Side-chain swaps in a minibinder against an archaeal VapC toxin

The target is a VapC family toxin from an archaeal type II toxin-antitoxin system.

Target sequence: MALVGCLDTRFYFAHAQDEASWTRKVVNEASHRGSLIVSSTITIAELVSAMGTTAGLETTQLRVNSARLAGVNFIPLSEKIASKAGEMILKNSDLPLADAVIAATALDLTRGRVYTDDPHFQKITGIHVVWGRT

Starting minibinder sequence: SEKEREVRKLIAKLKEKVEEYKKTGDEEVLEEIKEIFDEIQEYEIDTADYPELKETLFELDDVLDEQ

Computed backbone of the complex, before any changes:
């Protein structure tokens, strides 16, 4: 399998601001057969609420749709993922709900690999944070 | 195939509209871009077969940053 990974909100900010070649390489892998690059749909809510105030709603929606067309798979919040996220919060009460949902998505689909620089993820059993590289 | 030809026409149109938005900043062009996205998405393509789409998407991302 070439590449698996779950992109959190921090990834999208880096991708929008810096055009760093590493974020483009990750997104390019989303269309490679054998790879699976995903985001939780909760990340859409975070992007709209955070970027929408500065870049505007239409621009933010275009960025989400651009990632989707490039091959990023947006995963809805299922009952299975919601239950796993709740279990994580029971174990770490300081873990934000959105981070728990993203981590649960990664455990289910990307072997726990999450593209983030948010230290909350390093405390979650089975999560492997990636930043600045494929 | 006919599907591939239709998709490549949409990608070419998308590229033209991205250039138009870069030149004009016209918000109506953004709405046209959104409509082209919807049309391409209906074909459920394998994006690995269309590298020009990914190039165009990155060009749009760059133009949106110039705000």

Nothing here is measured: every structure and outcome comes from a computational prediction.

The first step swaps Ile40 to Met in the binder's second helix, and predicted affinity is lower. Isoleucine only grazes target Leu69. With methionine the binder cannot be placed reliably on the target, so there are no new contacts to explain the loss. Ile40 stays.

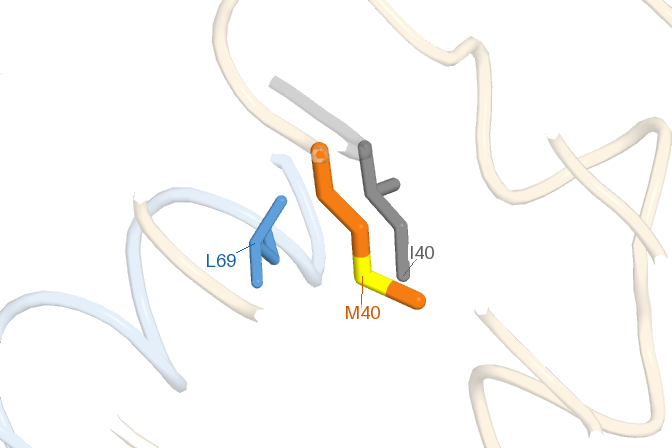
Binder Ile40 to Met beside target Leu69, with the old side chain in gray, the new one in orange and target residues in blue. Only one of the repeated predictions is pictured each time, with dashes for its possible hydrogen bonds; the description keeps to bonds found in a majority of the models.

In the same helix, Phe37 to Tyr is predicted to destabilize the complex. Phenylalanine rests against target Leu62, Asn65 and Leu69, while the tyrosine variant yields no dependable bound structure. An added hydroxyl may be costly to bury between leucines, but that is only an inference. The swap is dropped.

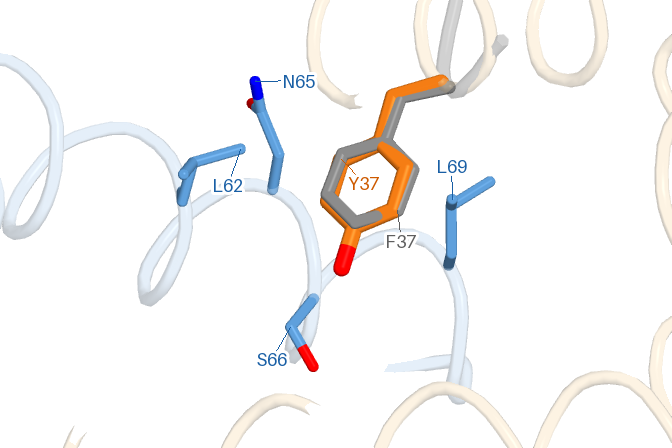
Binder Phe37 to Tyr, with target Leu62, Asn65, Ser66 and Leu69.

Swapping Lys54 to Gln in the binder's third helix leaves predicted affinity about level. Lysine hydrogen bonds to target Ser31 and the backbone of Asn28; glutamine instead lies against target Asn28 and Ala70. The new packing may offset the lost bonds. The starting sequence remains the best design so far.

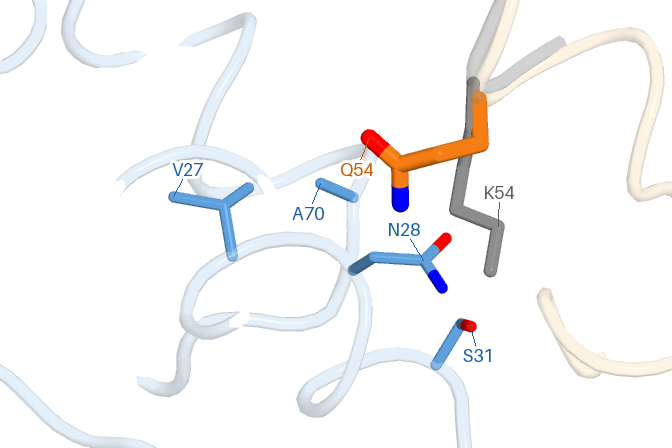
Binder Lys54 to Gln, with target Val27, Asn28, Ser31 and Ala70.

One turn along, Phe58 to Lys also makes little difference to predicted affinity. The ring covers target Arg24, Val27 and Asn28, whereas lysine touches only Asn28 and hydrogen bonds to it. That bond, with new contacts from binder Thr47 and Leu64, may compensate for the missing ring. Phe58 is retained.

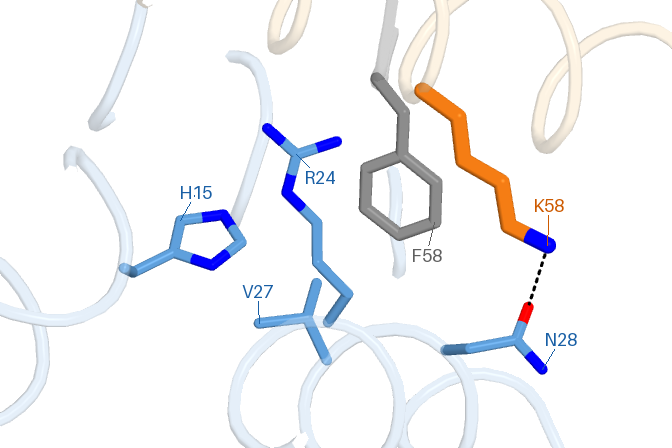
Binder Phe58 to Lys, with target His15, Arg24, Val27 and Asn28.

Near the end of the third helix, Asp65 to Asn is predicted to stabilize the complex greatly. Aspartate touches target Ala16 and forms a salt bridge with Arg63. Asparagine still touches Ala16, holds Arg63 through a hydrogen bond and adds a bond to the Ala16 backbone. Its amide can donate hydrogen bonds as well as accept them, and is cheaper to shield from water than a carboxylate, which may explain the gain. Binder Thr47 and Leu64 also gain contacts, though the same ones appear in the previous step with no net benefit. This becomes the best design so far.

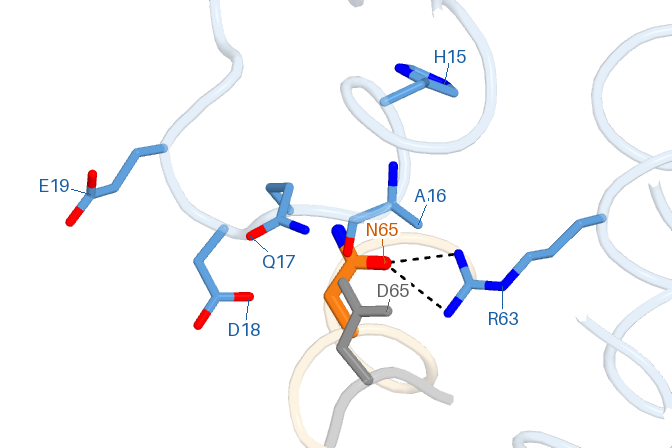
Binder Asp65 to Asn, with target His15 through Glu19 and Arg63.

The next step swaps Leu30 to Lys in the second helix, and the result is expected to be a stronger binder. Leucine contacts target Leu62. Lysine preserves that contact, lies along target Glu58 and hydrogen bonds to Thr59. Its hydrocarbon stem can stand in for leucine, and its positive tip probably suits a spot where target Glu58 is close to the binder's own Glu31. Lys30 is carried forward with Asn65.

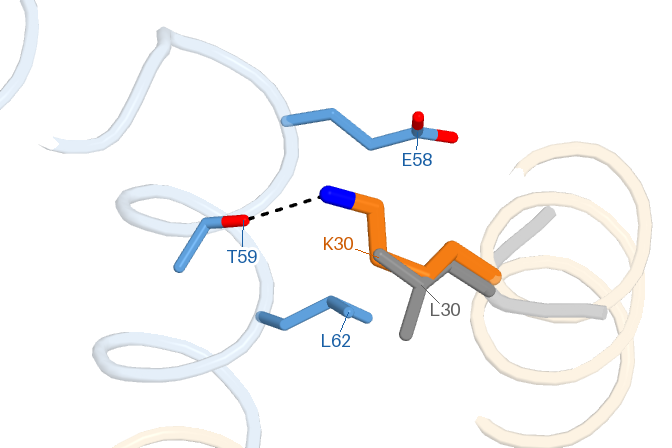
Binder Leu30 to Lys, with target Glu58, Thr59 and Leu62.

With Asp61 to Glu in the third helix, predicted affinity is lower. Aspartate hydrogen bonds to target Ser66, and the longer glutamate bonds to His15 as well. Meanwhile binder Lys54 loses its bond to the backbone of target Asn28, though other contacts form. These mixed changes do not clearly explain the decline. Asp61 stays.

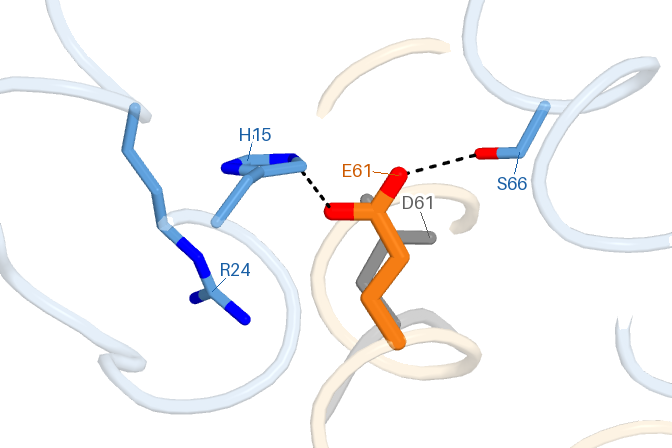
Binder Asp61 to Glu, with target His15, Arg24 and Ser66.

Back in the second helix, Phe37 to Met gives higher predicted affinity. Methionine keeps the ring's contacts with target Asn65 and Leu69 and exchanges Leu62 for Ser66. Binder Lys34 now settles against target Gln61 and Leu62, and binder Gln41 against target Arg68. A flexible nonpolar chain may let this helix seat more closely than either phenylalanine or tyrosine allows. The best design so far now carries Lys30, Met37 and Asn65.

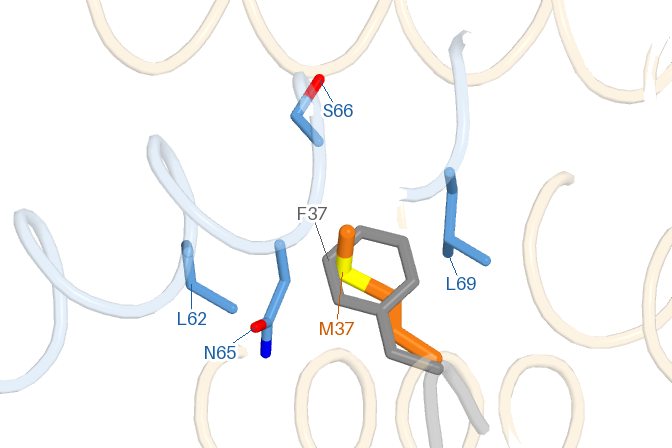
Binder Phe37 to Met, with target Leu62, Asn65, Ser66 and Leu69.

Asp61 to Glu is tried again on this new background, and predicted affinity is essentially unchanged. Glutamate again adds target His15 to the existing bond with Ser66, but binder Phe58 loses contact with target Val27 and Asn28. In neither background does the extra reach bring a net gain, so Asp61 is kept.

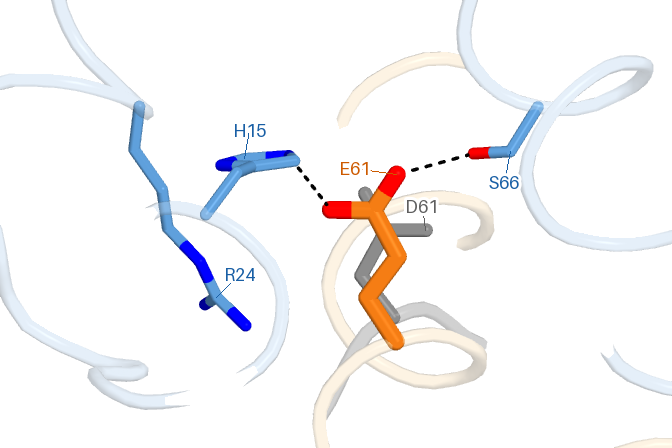
Binder Asp61 to Glu in the Met37 design, with target His15, Arg24 and Ser66.

Leu57 to Phe, in the third helix, is predicted to destabilize the complex severely. Both side chains sit against target Ser66, Leu69 and Ala70, so their direct partners do not explain the difference. However, binder Thr47 loses its contact with target Ser31 and its bond to the Leu69 backbone. The ring may be too bulky here and displace the neighboring binder loop. The swap is discarded.

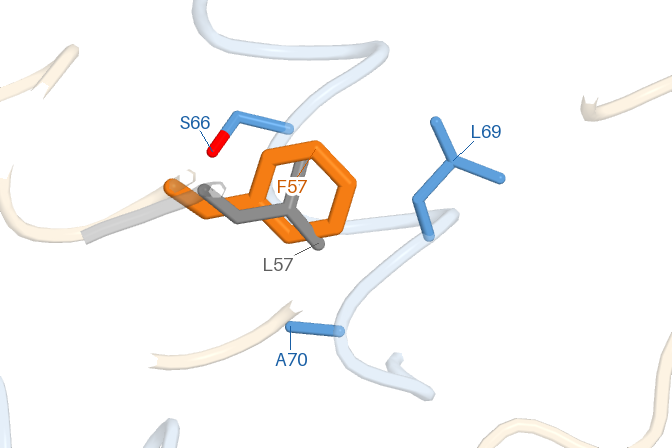
Binder Leu57 to Phe, with target Ser66, Leu69 and Ala70.

Swapping binder Asn65 to Trp is expected to give a much weaker binder. Tryptophan spreads over target His15, Ala16, Asp18 and Arg24 and bonds to the backbone of His15 and Ala16, but it gives up asparagine's hydrogen bond to target Arg63. A broader footprint apparently cannot replace a compact polar fit. Asn65 remains.

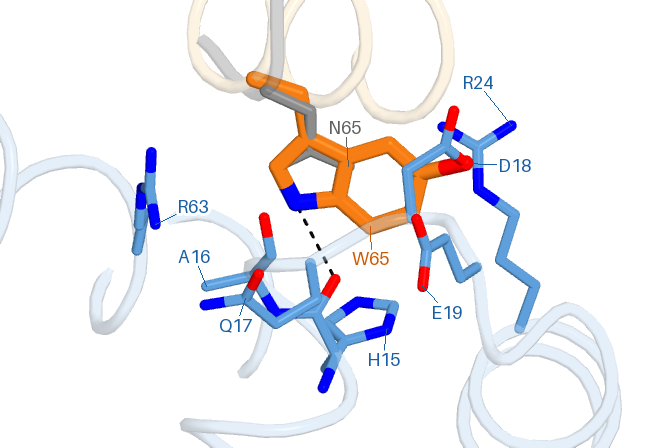
Binder Asn65 to Trp, with target His15 through Glu19, Arg24 and Arg63.

After Leu57 to Ile, predicted affinity is about the same. Isoleucine holds on to target Ser66 and Leu69 but no longer reaches Ala70, while binder Lys54 regains its bond to the backbone of target Asn28. The site seems to tolerate different branching when size and nonpolar character are preserved. With nothing gained, Leu57 stays.

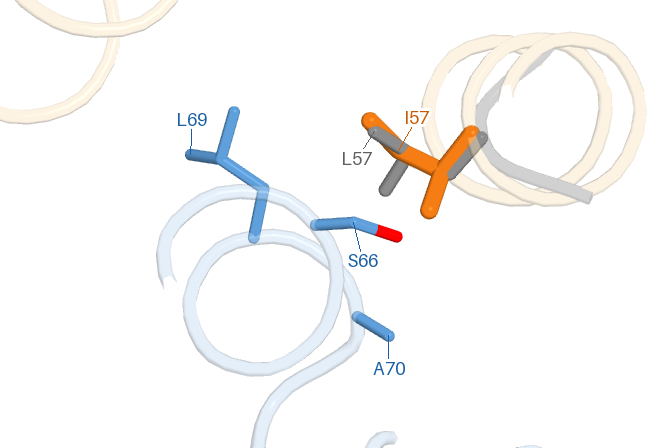
Binder Leu57 to Ile, with target Ser66, Leu69 and Ala70.

Asp62 to Glu, also in the third helix, is predicted neither to stabilize nor to destabilize the complex appreciably. Either acid forms a salt bridge with target Arg24, whose long, flexible side chain can presumably accommodate the extra methylene. The binder keeps Asp62.

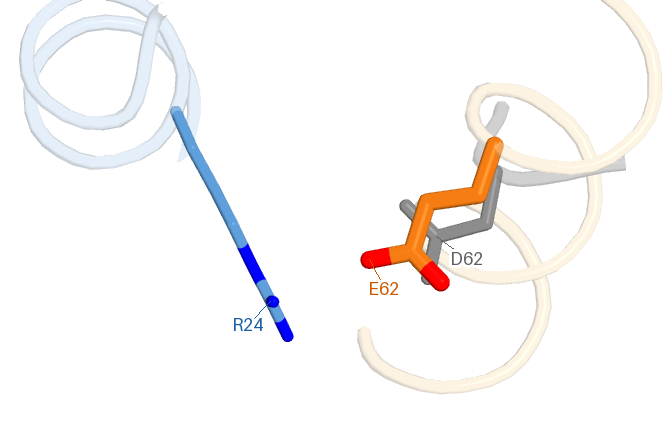
Binder Asp62 to Glu, with target Arg24.

The following step returns binder Lys30 to Leu, and predicted affinity is lower. Leucine touches target Glu58 and Leu62 just as lysine does, but cannot hydrogen bond to Thr59. Binder Lys34 also slips away from target Gln61. This reversal supports the idea that lysine's charged tip contributes something beyond packing, and Lys30 is retained.

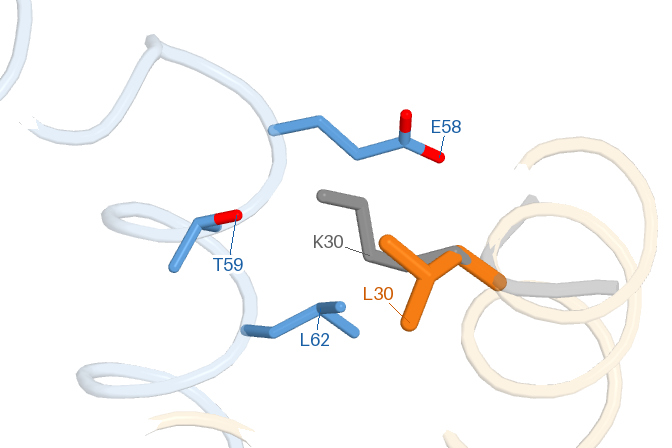
Binder Lys30 to Leu, with target Glu58, Thr59 and Leu62.

The design with Asn65 to Phe is expected to be a weaker binder. The ring lies against target Ala16 and Gln17 but has no polar group to take over the hydrogen bond to Arg63. Both aromatic replacements lose that bond and both fare worse, which suggests that it matters. Binder Asn65 stays.

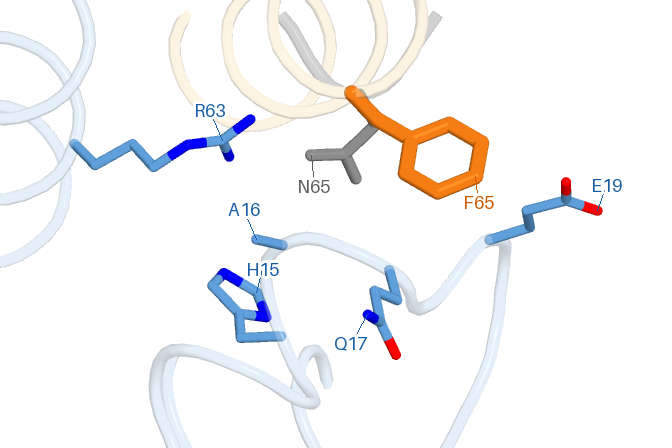
Binder Asn65 to Phe, with target His15, Ala16, Gln17, Glu19 and Arg63.

In the loop between the binder's second and third helices, Asp46 to Thr is predicted to destabilize the complex. Aspartate forms a salt bridge with target Arg33, whereas threonine merely brushes Ser31. Binder Ala48 also loses contact with that arginine, and binder Asp49 loses its salt bridge to it. Asp46 thus appears to anchor the acidic loop to this positive charge, and it is kept.

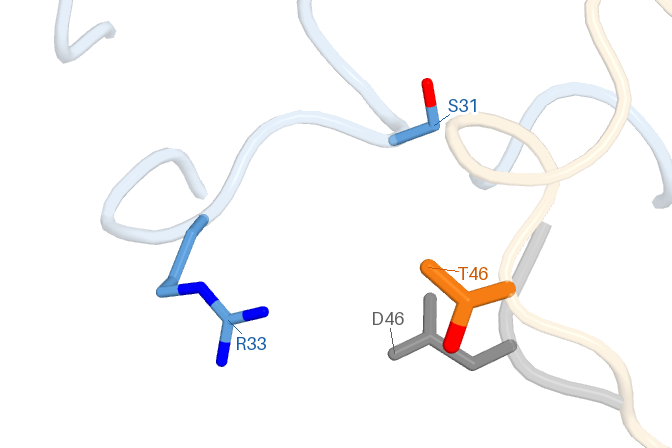
Binder Asp46 to Thr, with target Ser31 and Arg33.

With binder Leu57 to Glu, predicted affinity is far lower. Glutamate still touches target Ser66 and Ala70 and finds a hydrogen bond to His15, but it leaves Leu69. The likely cost is burying a charge on a largely nonpolar patch. Binder Thr47 loses contacts too, but the same ones go with the tolerated isoleucine, so they alone explain neither this result nor phenylalanine's. The swap is dropped.

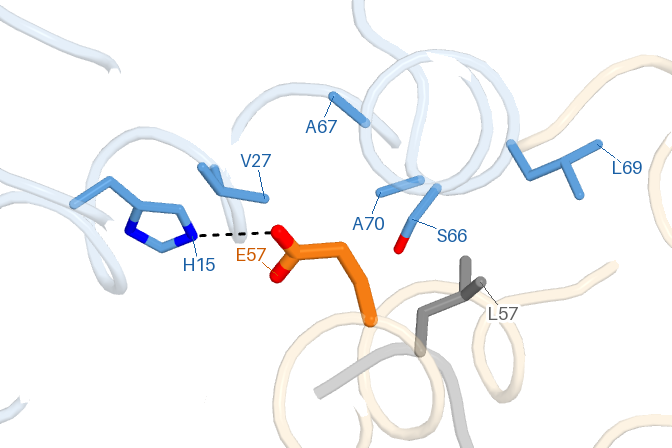
Binder Leu57 to Glu, with target His15, Val27, Ser66, Ala67, Leu69 and Ala70.

Near the binder's C-terminus, Glu66 to Arg leaves predicted affinity roughly where it was. Glutamate has no consistent partner on the target, and arginine only skims target Glu19. The position is probably too peripheral for even a charge reversal to matter, and Glu66 remains.

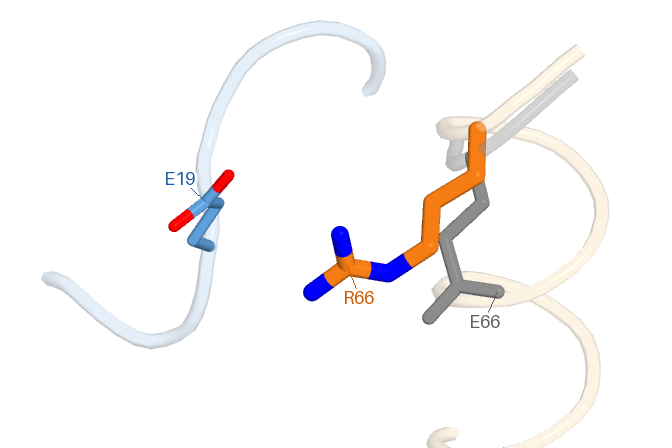
Binder Glu66 to Arg, with target Glu19.

Phe58 to Leu, in the third helix, is expected to make a weaker binder. Leucine keeps the ring's contact with target Arg24 but falls short of Val27 and Asn28. Lysine, tolerated here in an earlier background, does engage Asn28, so reaching that part of the target helix may matter more than being nonpolar. Phe58 stays.

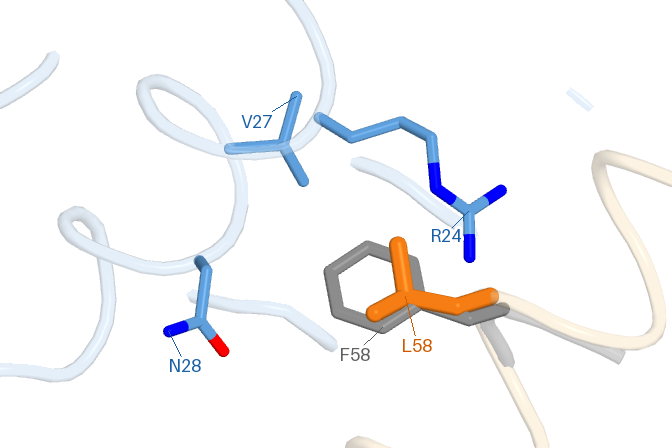
Binder Phe58 to Leu, with target Arg24, Val27 and Asn28.

The best design overall combines Leu30 to Lys, Phe37 to Met and Asp65 to Asn. Its predicted affinity is far higher than that of the starting design, and its interface is modelled with confidence.

Final minibinder sequence: SEKEREVRKLIAKLKEKVEEYKKTGDEEVKEEIKEIMDEIQEYEIDTADYPELKETLFELDDVLNEQ

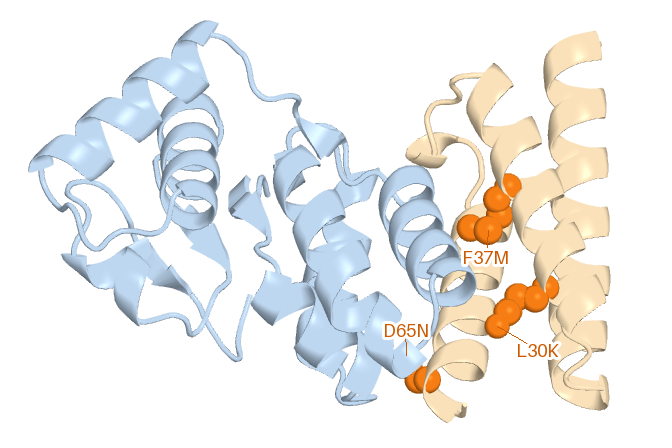
The whole final complex, with the target in pale blue, the binder in pale orange and binder Lys30, Met37 and Asn65 as orange spheres.

The predictions favor a binder that covers target Ser66, Leu69 and Ala70 with nonpolar side chains of moderate size: methionine at binder position 37, and leucine or isoleucine at 57. Around that patch they favor well-matched polar groups. Binder position 65, the site of the largest predicted gain, does best with a small neutral amide that meets target Ala16 and hydrogen bonds to Arg63. Position 30 prefers lysine, which lies along target Glu58 and Leu62 and bonds to Thr59.

The favored design also sets acids opposite the target's arginines, with binder Asp46 and Asp49 facing Arg33, and either aspartate or glutamate at binder position 62 facing Arg24. Binder position 58 appears to need a side chain that reaches target Asn28, as phenylalanine and lysine do.

On the binder, the predictions argue against aromatic rings at 37, 57 and 65, an acid at 57, leucine at 30 or 58, methionine at 40 and removal of the acid at 46. Lengthening the acid at 61 is neutral at best. Across these steps, a suitable size and polarity is a better guide to predicted affinity than how much of the target a side chain touches.